# Tuning a minibinder against an ACB domain-containing protein

The target was an ACB domain-containing protein from Malvaceae.

Target sequence: MGLVEDFQEHANKAKTLPPSTKDADKLILYGLYKQAMVGNVNTDRPGMLSPTDRAKWDAWKAVEGKTKEQAMTEYIAKVKELLGQSAK

Starting minibinder: SLLDKAIDAFMIYIFRNGVRDGEISKEKLEKLLSLSFSEKIKFFYEELKDELRRKLGNIEDKSPYEVVREIYLQVKSPQDNFLYNVLFN

The two are predicted to dock like this:
């Protein structure tokens, strides 16, 4: 299976993560997803009265510089970790 | 009231984030913490007036309390279910 297909498969699997999934892990997935799909952060940091949008932007900024392929690989690994954490 | 206590905690939360991010001085946070609730509302409003206007639009026809309450109510829920929806959209 190609990297892009594998990435898309795991993005769909991420939709099955339970609501109890930690916010920090959701933000890691968000940042890697944006880096994979868009590349480096290309917007200004949201204002201080938008803390959720800031957290999302900060998560995307934190992975700035990773290639799209590297971001896809790390995203897949993180989804597998979160879905298989208790089954290992 | 419980609402006023929540608004008080929200103002402190925003200022602490501002200090962490280098956007608000520690001295301003210390001042905020020393103020009564009503004085805190006025200080928060004046310090963040431009940010409040950008987020809410026209605020000049509302009291400082009404403006701060409105922003609190608008942002208080994002940590409940919001990140799930964003991650998958």
């Amino acid at each position: 299976m190609g990297l892009v297909e594998d990435f898309q498969e795991h993005a769909n699997k991420a939709k099955t993560l339970p609501p109890s999934t930690k916010d920090a892990d959701k933000l890691i997935l968000y940042g890697l997803y944006k880096q994979a799909m868009v590349g480096n952060v290309n917007t200004d940091r949201p204002g201080m009265l938008s803390p959720t949008d800031r957290a999302k932007w900060d998560a995307w900024k934190a992975v700035e510089g990773k290639t799209k392929e590297q971001a896809m690989t790390e995203y897949i690994a993180k989804v597998k970790e979160l879905l298989g954490q208790s089954a290992k | 009231s419980l609402l006023d206590k929540a608004i008080d905690a929200f103002m402190i939360y925003i200022f602490r984030n501002g200090v962490r991010d280098g956007e608000i001085s520690k001295e301003k946070l210390e001042k905020l913490l020393s103020l009564s609730f009503s004085e805190k509302i006025k200080f928060f409003y004046e310090e963040l007036k431009d940010e409040l206007r950008r987020k809410l639009g026209n605020i000049e026809d509302k009291s400082p309390y009404e403006v701060v309450r409105e922003i609190y109510l608008q942002v208080k829920s994002p940590q409940d279910n919001f990140l799930y929806n964003v991650l998958f959209n």

All structures here were computed, and every effect on binding was estimated from those models rather than measured.

## The fourth helix and a salt bridge

The first design, M11L+L83F, left predicted binding essentially unchanged, so the starting binder remained the reference, the best design so far. Binder position 11 made no consistent contact as either methionine or leucine. In the binder's fourth helix, Leu83 had rested against target Lys26, and the larger Phe83 also reached target Leu17, with no net benefit for the pair.

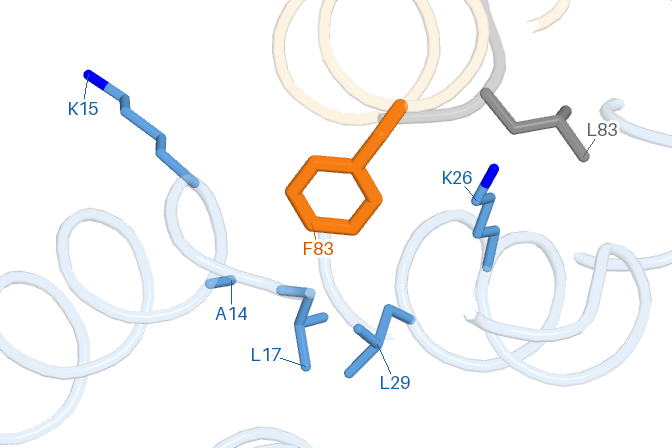
L83F near target Ala14, Lys15, Leu17, Lys26 and Leu29, with the old binder overlaid on the new pose, the old side chain gray, the new one orange and target residues blue. Dashes in these pictures mark polar contacts in a single prediction; the text counts only contacts that most of the models share.

E23Q reduced predicted binding. Glu23, in a binder loop, had formed a salt bridge with target Arg54, and with glutamine the binder could not be placed reliably. Glutamine has nearly the same shape but is neutral, which suggests that the negative charge mattered.

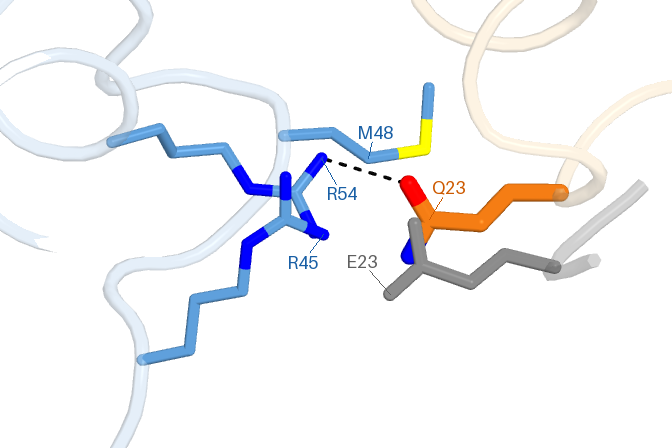
E23Q beside target Arg45, Met48 and Arg54.

## The third helix and the target's Met48–Leu49 loop

L52Y came out behind in the prediction. Leu52, in the binder's third helix, had leaned on target Leu49. Tyrosine kept that contact, while binder Ile14 gained one with target Met48 and binder Lys55 with Leu49, so the contacts do not explain the setback.

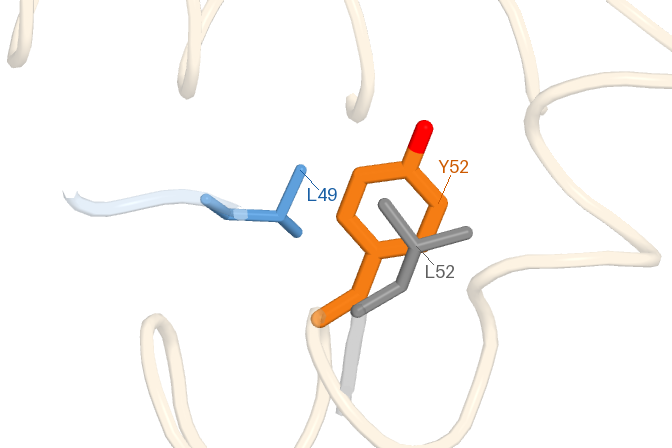
L52Y beside target Leu49.

For E51F+L52Y, the predicted effect was strongly negative. Binder Glu51 had lain against target Met48 and Leu49, next to binder Leu52, but the double mutant had no dependable pose. Two adjacent aromatic rings may have been hard to fit against this loop.

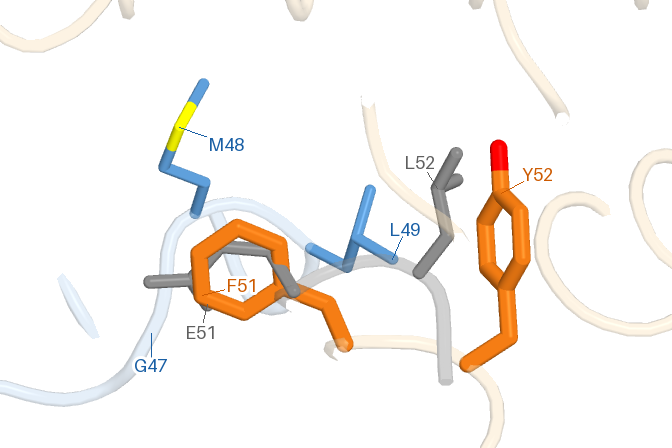
E51F+L52Y with target Gly47, Met48 and Leu49.

With L52W, predicted binding was about the same, and the starting binder was still the reference. Tryptophan only grazed target Leu49, where leucine had packed. Since this bigger ring was tolerated, size alone is unlikely to account for the tyrosine result.

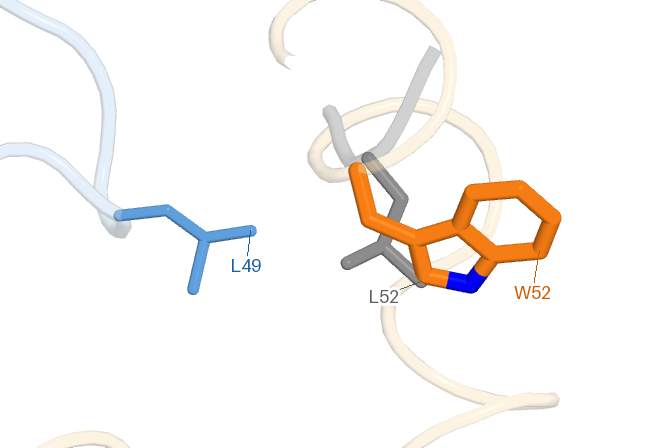
L52W beside target Leu49.

## The fourth helix along target Lys26 and Thr52

P78D+L83F greatly improved predicted binding and became the reference. Binder Pro78 had sat against target Thr52, which Asp78 only brushed. Phe83 kept leucine's contact with target Lys26 and added target Pro18 and Pro19. Nearby, binder Phe82 picked up target Asp23, and binder Val86 reached Lys26.

Proline lacks a backbone amide hydrogen and restricts backbone shape, so replacing it may have let the fourth helix settle differently. L83F had made no difference alongside M11L, which points toward position 78 or the combination, but neither mutation was tried alone.

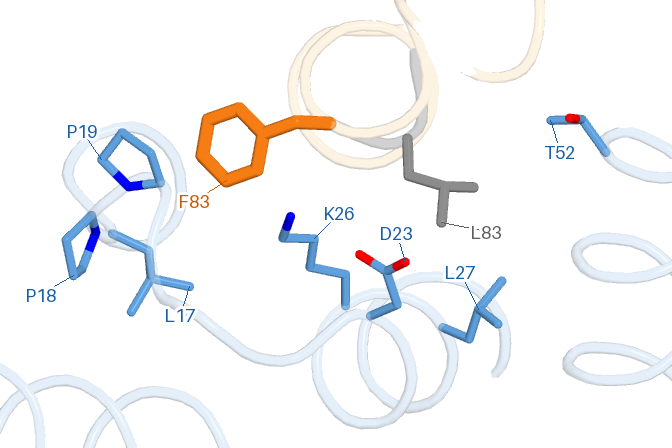
L83F among target Leu17, Pro18, Pro19, Asp23, Lys26, Leu27 and Thr52.

## Hydrophobic contacts and their polar neighbours

F44N+L48I fell far behind the new reference in the prediction. In the binder's third helix, Phe44 had lightly touched target Leu49 and Leu48 had packed against target Met48. After the change, the binder's placement was uncertain. A polar asparagine and a β-branched isoleucine could have disturbed either the hydrophobic surface or the helix beneath it, and their effects cannot be separated.

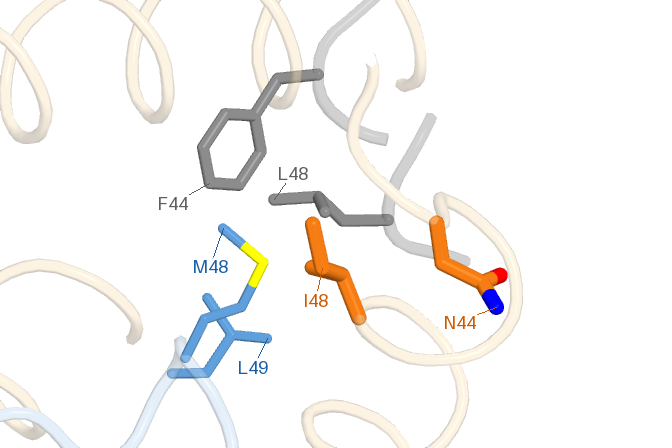
F44N+L48I overlaid on the earlier design's pose, with target Met48 and Leu49.

Predicted binding was reduced by I24W+V86T, a pair of mutations in binder loops. Trp24 met target Met48 just as isoleucine had, and binder Phe44 gained packing against target Leu49. Thr86 retained valine's contacts with target Lys26 and Tyr30 but lost target Lys56. That loss, threonine's polarity or tryptophan's bulk could each have contributed.

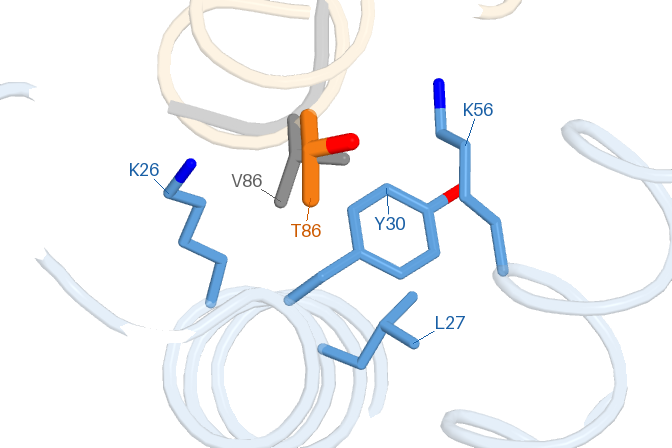
V86T with target Lys26, Leu27, Tyr30 and Lys56.

D21E+L52W came out level in the prediction and was not kept. Asp21, in the binder's first helix, had formed salt bridges with target Arg45 and Arg54, whereas the longer Glu21 held only Arg45. Trp52 again skimmed target Leu49, and binder Phe83 lost target Pro18. Binder Lys55, however, now packed against Leu49 and hydrogen-bonded to its backbone, perhaps offsetting the losses.

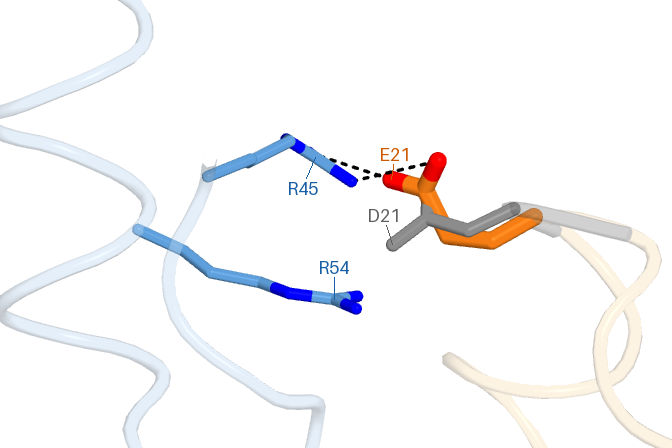
D21E beside target Arg45 and Arg54.

D78Q left predicted binding unchanged, so the reference kept Asp78. Glutamine traded a faint contact with target Thr52 for a hydrogen bond to target Asp53. A neutral residue serving equally well suggests that the earlier gain did not depend on a negative charge at this position.

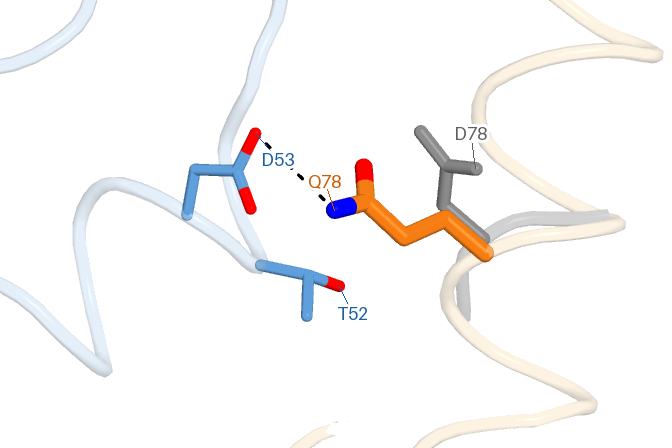
D78Q with target Thr52 and Asp53.

## Around target Met48 and Leu29

L48F+L87F had a positive predicted effect, and both mutations entered the reference. Where binder Leu48 had contacted only target Met48, Phe48 spanned Met48 and Leu49, a natural match between a broad ring and two hydrophobic side chains. Around it, binder Glu23, Phe44 and Glu51 gained packing against target Met48, Leu49 and Gly47, respectively.

In the binder's tail, Leu87 had made only glancing contacts, while Phe87 settled against target Ala14, Lys15, Leu17 and Leu29. Meanwhile, binder Phe82 lost target Asp23 and Lys26, and binder Phe83 lost target Pro18. This design alone could not show which mutation helped.

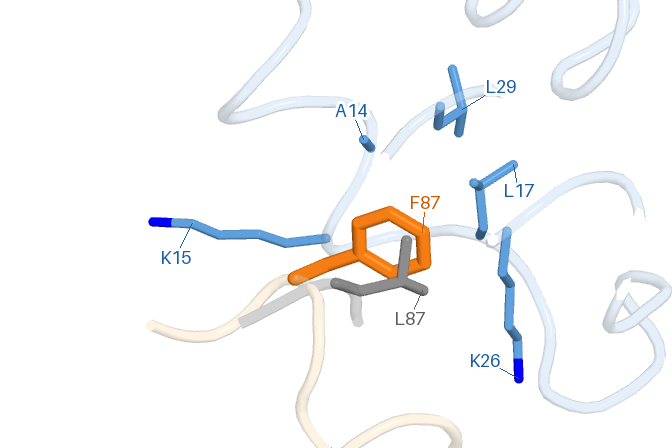
L87F among target Ala14, Lys15, Leu17, Lys26 and Leu29.

E23D+Q79L sharply reduced predicted binding. The shorter Asp23 kept both the salt bridge to target Arg54 and the contact with target Met48. Gln79, in the binder's fourth helix, had brushed target Pro51 and Thr52, and leucine brushed only Thr52.

Elsewhere, binder Ile14 lost target Pro51, binder Phe82 lost target Tyr30, and binder Phe83 exchanged its backbone hydrogen bond to target Lys26 for packing. Although binder Val86 gained Tyr30, the pattern suggests a less favorable seating, attributable to either mutation or both.

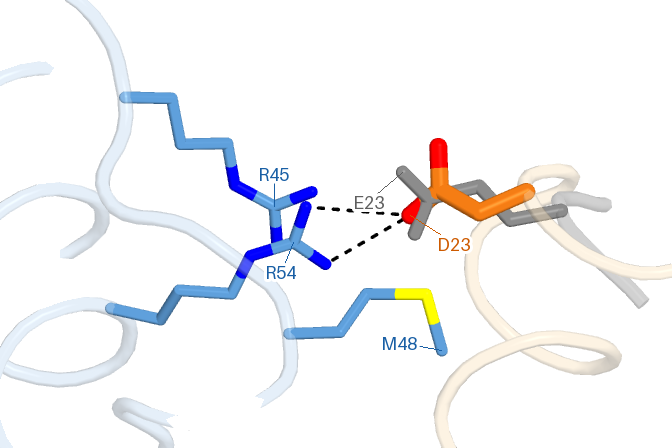
E23D beside target Arg45, Met48 and Arg54.

The prediction also put G18F+Q79N far behind. Gly18, in the binder's first helix, had scarcely reached target Met48. Phe18 packed against it, but binder Ile24 lost its own Met48 contact and binder Glu51 lost its hydrogen bond to the backbone of target Leu49. Asn79 kept only a light touch on target Thr52. Binder Phe82 regained target Lys26 but again gave up target Tyr30, which binder Val86 picked up.

The new ring may have crowded its neighbours. However, both designs that replaced Gln79 fared badly, so that residue may have mattered more than its sparse contacts implied.

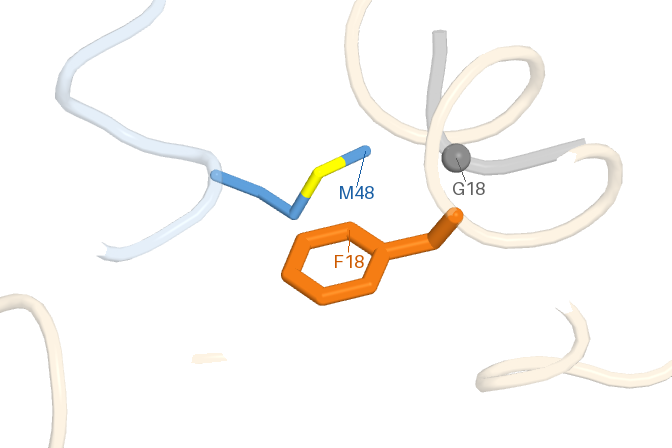
G18F beside target Met48.

## The binder's tail and the helices before it

F87S improved predicted binding and was carried into the reference. Serine made no lasting contact, giving up the ring's packing against target Ala14, Lys15, Leu17 and Leu29, while binder Phe82 recovered target Lys26. A small polar residue in the tail may have freed the fourth helix to sit better. The result also hints that the earlier gain from L48F+L87F did not rest on Phe87's contacts.

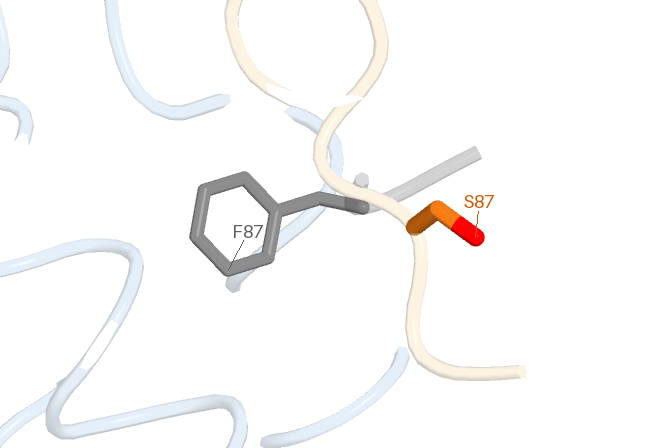
F87S with the old binder overlaid on the new pose and no target residue close enough to draw.

The predicted effect of F82I was negative. Binder Phe82 had reached target Lys26, Leu27, Tyr30, Thr52 and Lys56, and isoleucine kept only Thr52. Binder Phe83 also lost its backbone hydrogen bond to Lys26, packing against it instead. A flat ring probably suited this wide patch, which includes a tyrosine and the hydrocarbon stems of lysines, better than a compact branched chain did.

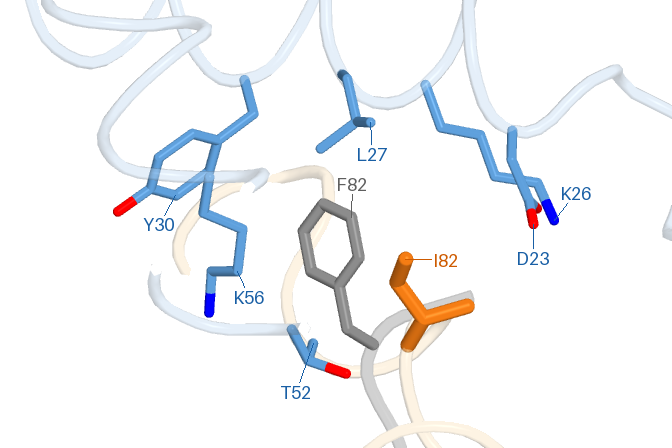
F82I among target Asp23, Lys26, Leu27, Tyr30, Thr52 and Lys56.

L52V made no appreciable difference to predicted binding, and Leu52 stayed. The shorter valine hardly reached target Leu49, which suggests, as tryptophan did, that close packing from this position was dispensable.

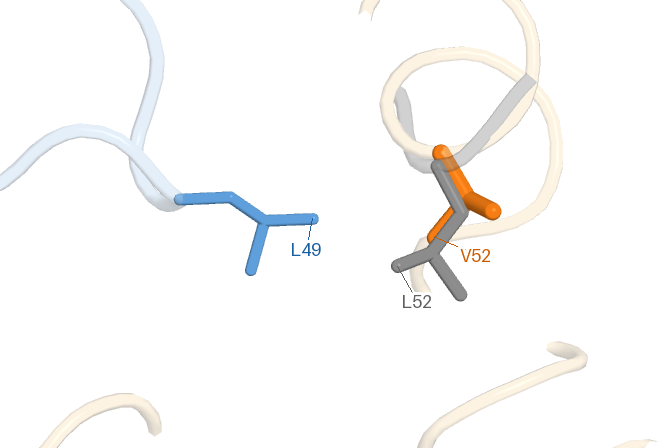
L52V beside target Leu49.

## The whole interface

The best design carried L48F+P78D+L83F+L87S. It came out far ahead of the starting binder in the prediction, with a confidently modelled interface.

Final minibinder: SLLDKAIDAFMIYIFRNGVRDGEISKEKLEKLLSLSFSEKIKFFYEEFKDELRRKLGNIEDKSPYEVVREIYLQVKSDQDNFFYNVSFN

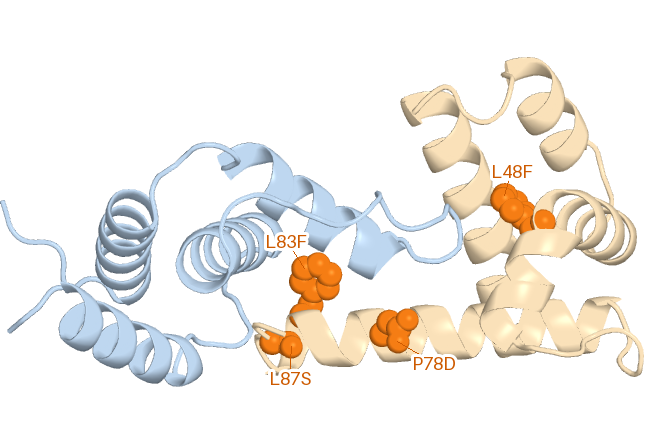
The final complex, with the target pale blue, the binder pale orange and side chains that differ from the start shown as orange spheres.

The predictions favored a hydrophobic cradle for the target's Met48 and Leu49, built from binder Ile14, Ile24, Phe44, Phe48, Leu52 and Ile71, with binder Tyr13 and Val75 covering target Pro51. Polar groups lined its edge: binder Glu51 hydrogen-bonded to the target loop's backbone, and binder Lys55 to target Ser50. Target Arg45 and Arg54 were met by acidic side chains, Asp21 and Glu23, with the charge at binder position 23 appearing especially important.

Along the target's Lys26–Tyr30 stretch, the favored binder had aromatic rings at positions 82 and 83 and a backbone hydrogen bond from Phe83 to Lys26. Aspartate and glutamine served equally at binder position 78, and a small serine was preferred to phenylalanine at 87.

The predictions argued against neutralizing binder Glu23, swapping Phe82 for isoleucine or placing tyrosine at 52. Paired mutations also counselled caution about replacing Gln79, making position 44 polar, or adding large rings at 18, 24 or 51. Extra contacts alone were a poor guide: the predictions tended to favor additions that left the existing packing around target Met48 and Leu49 intact.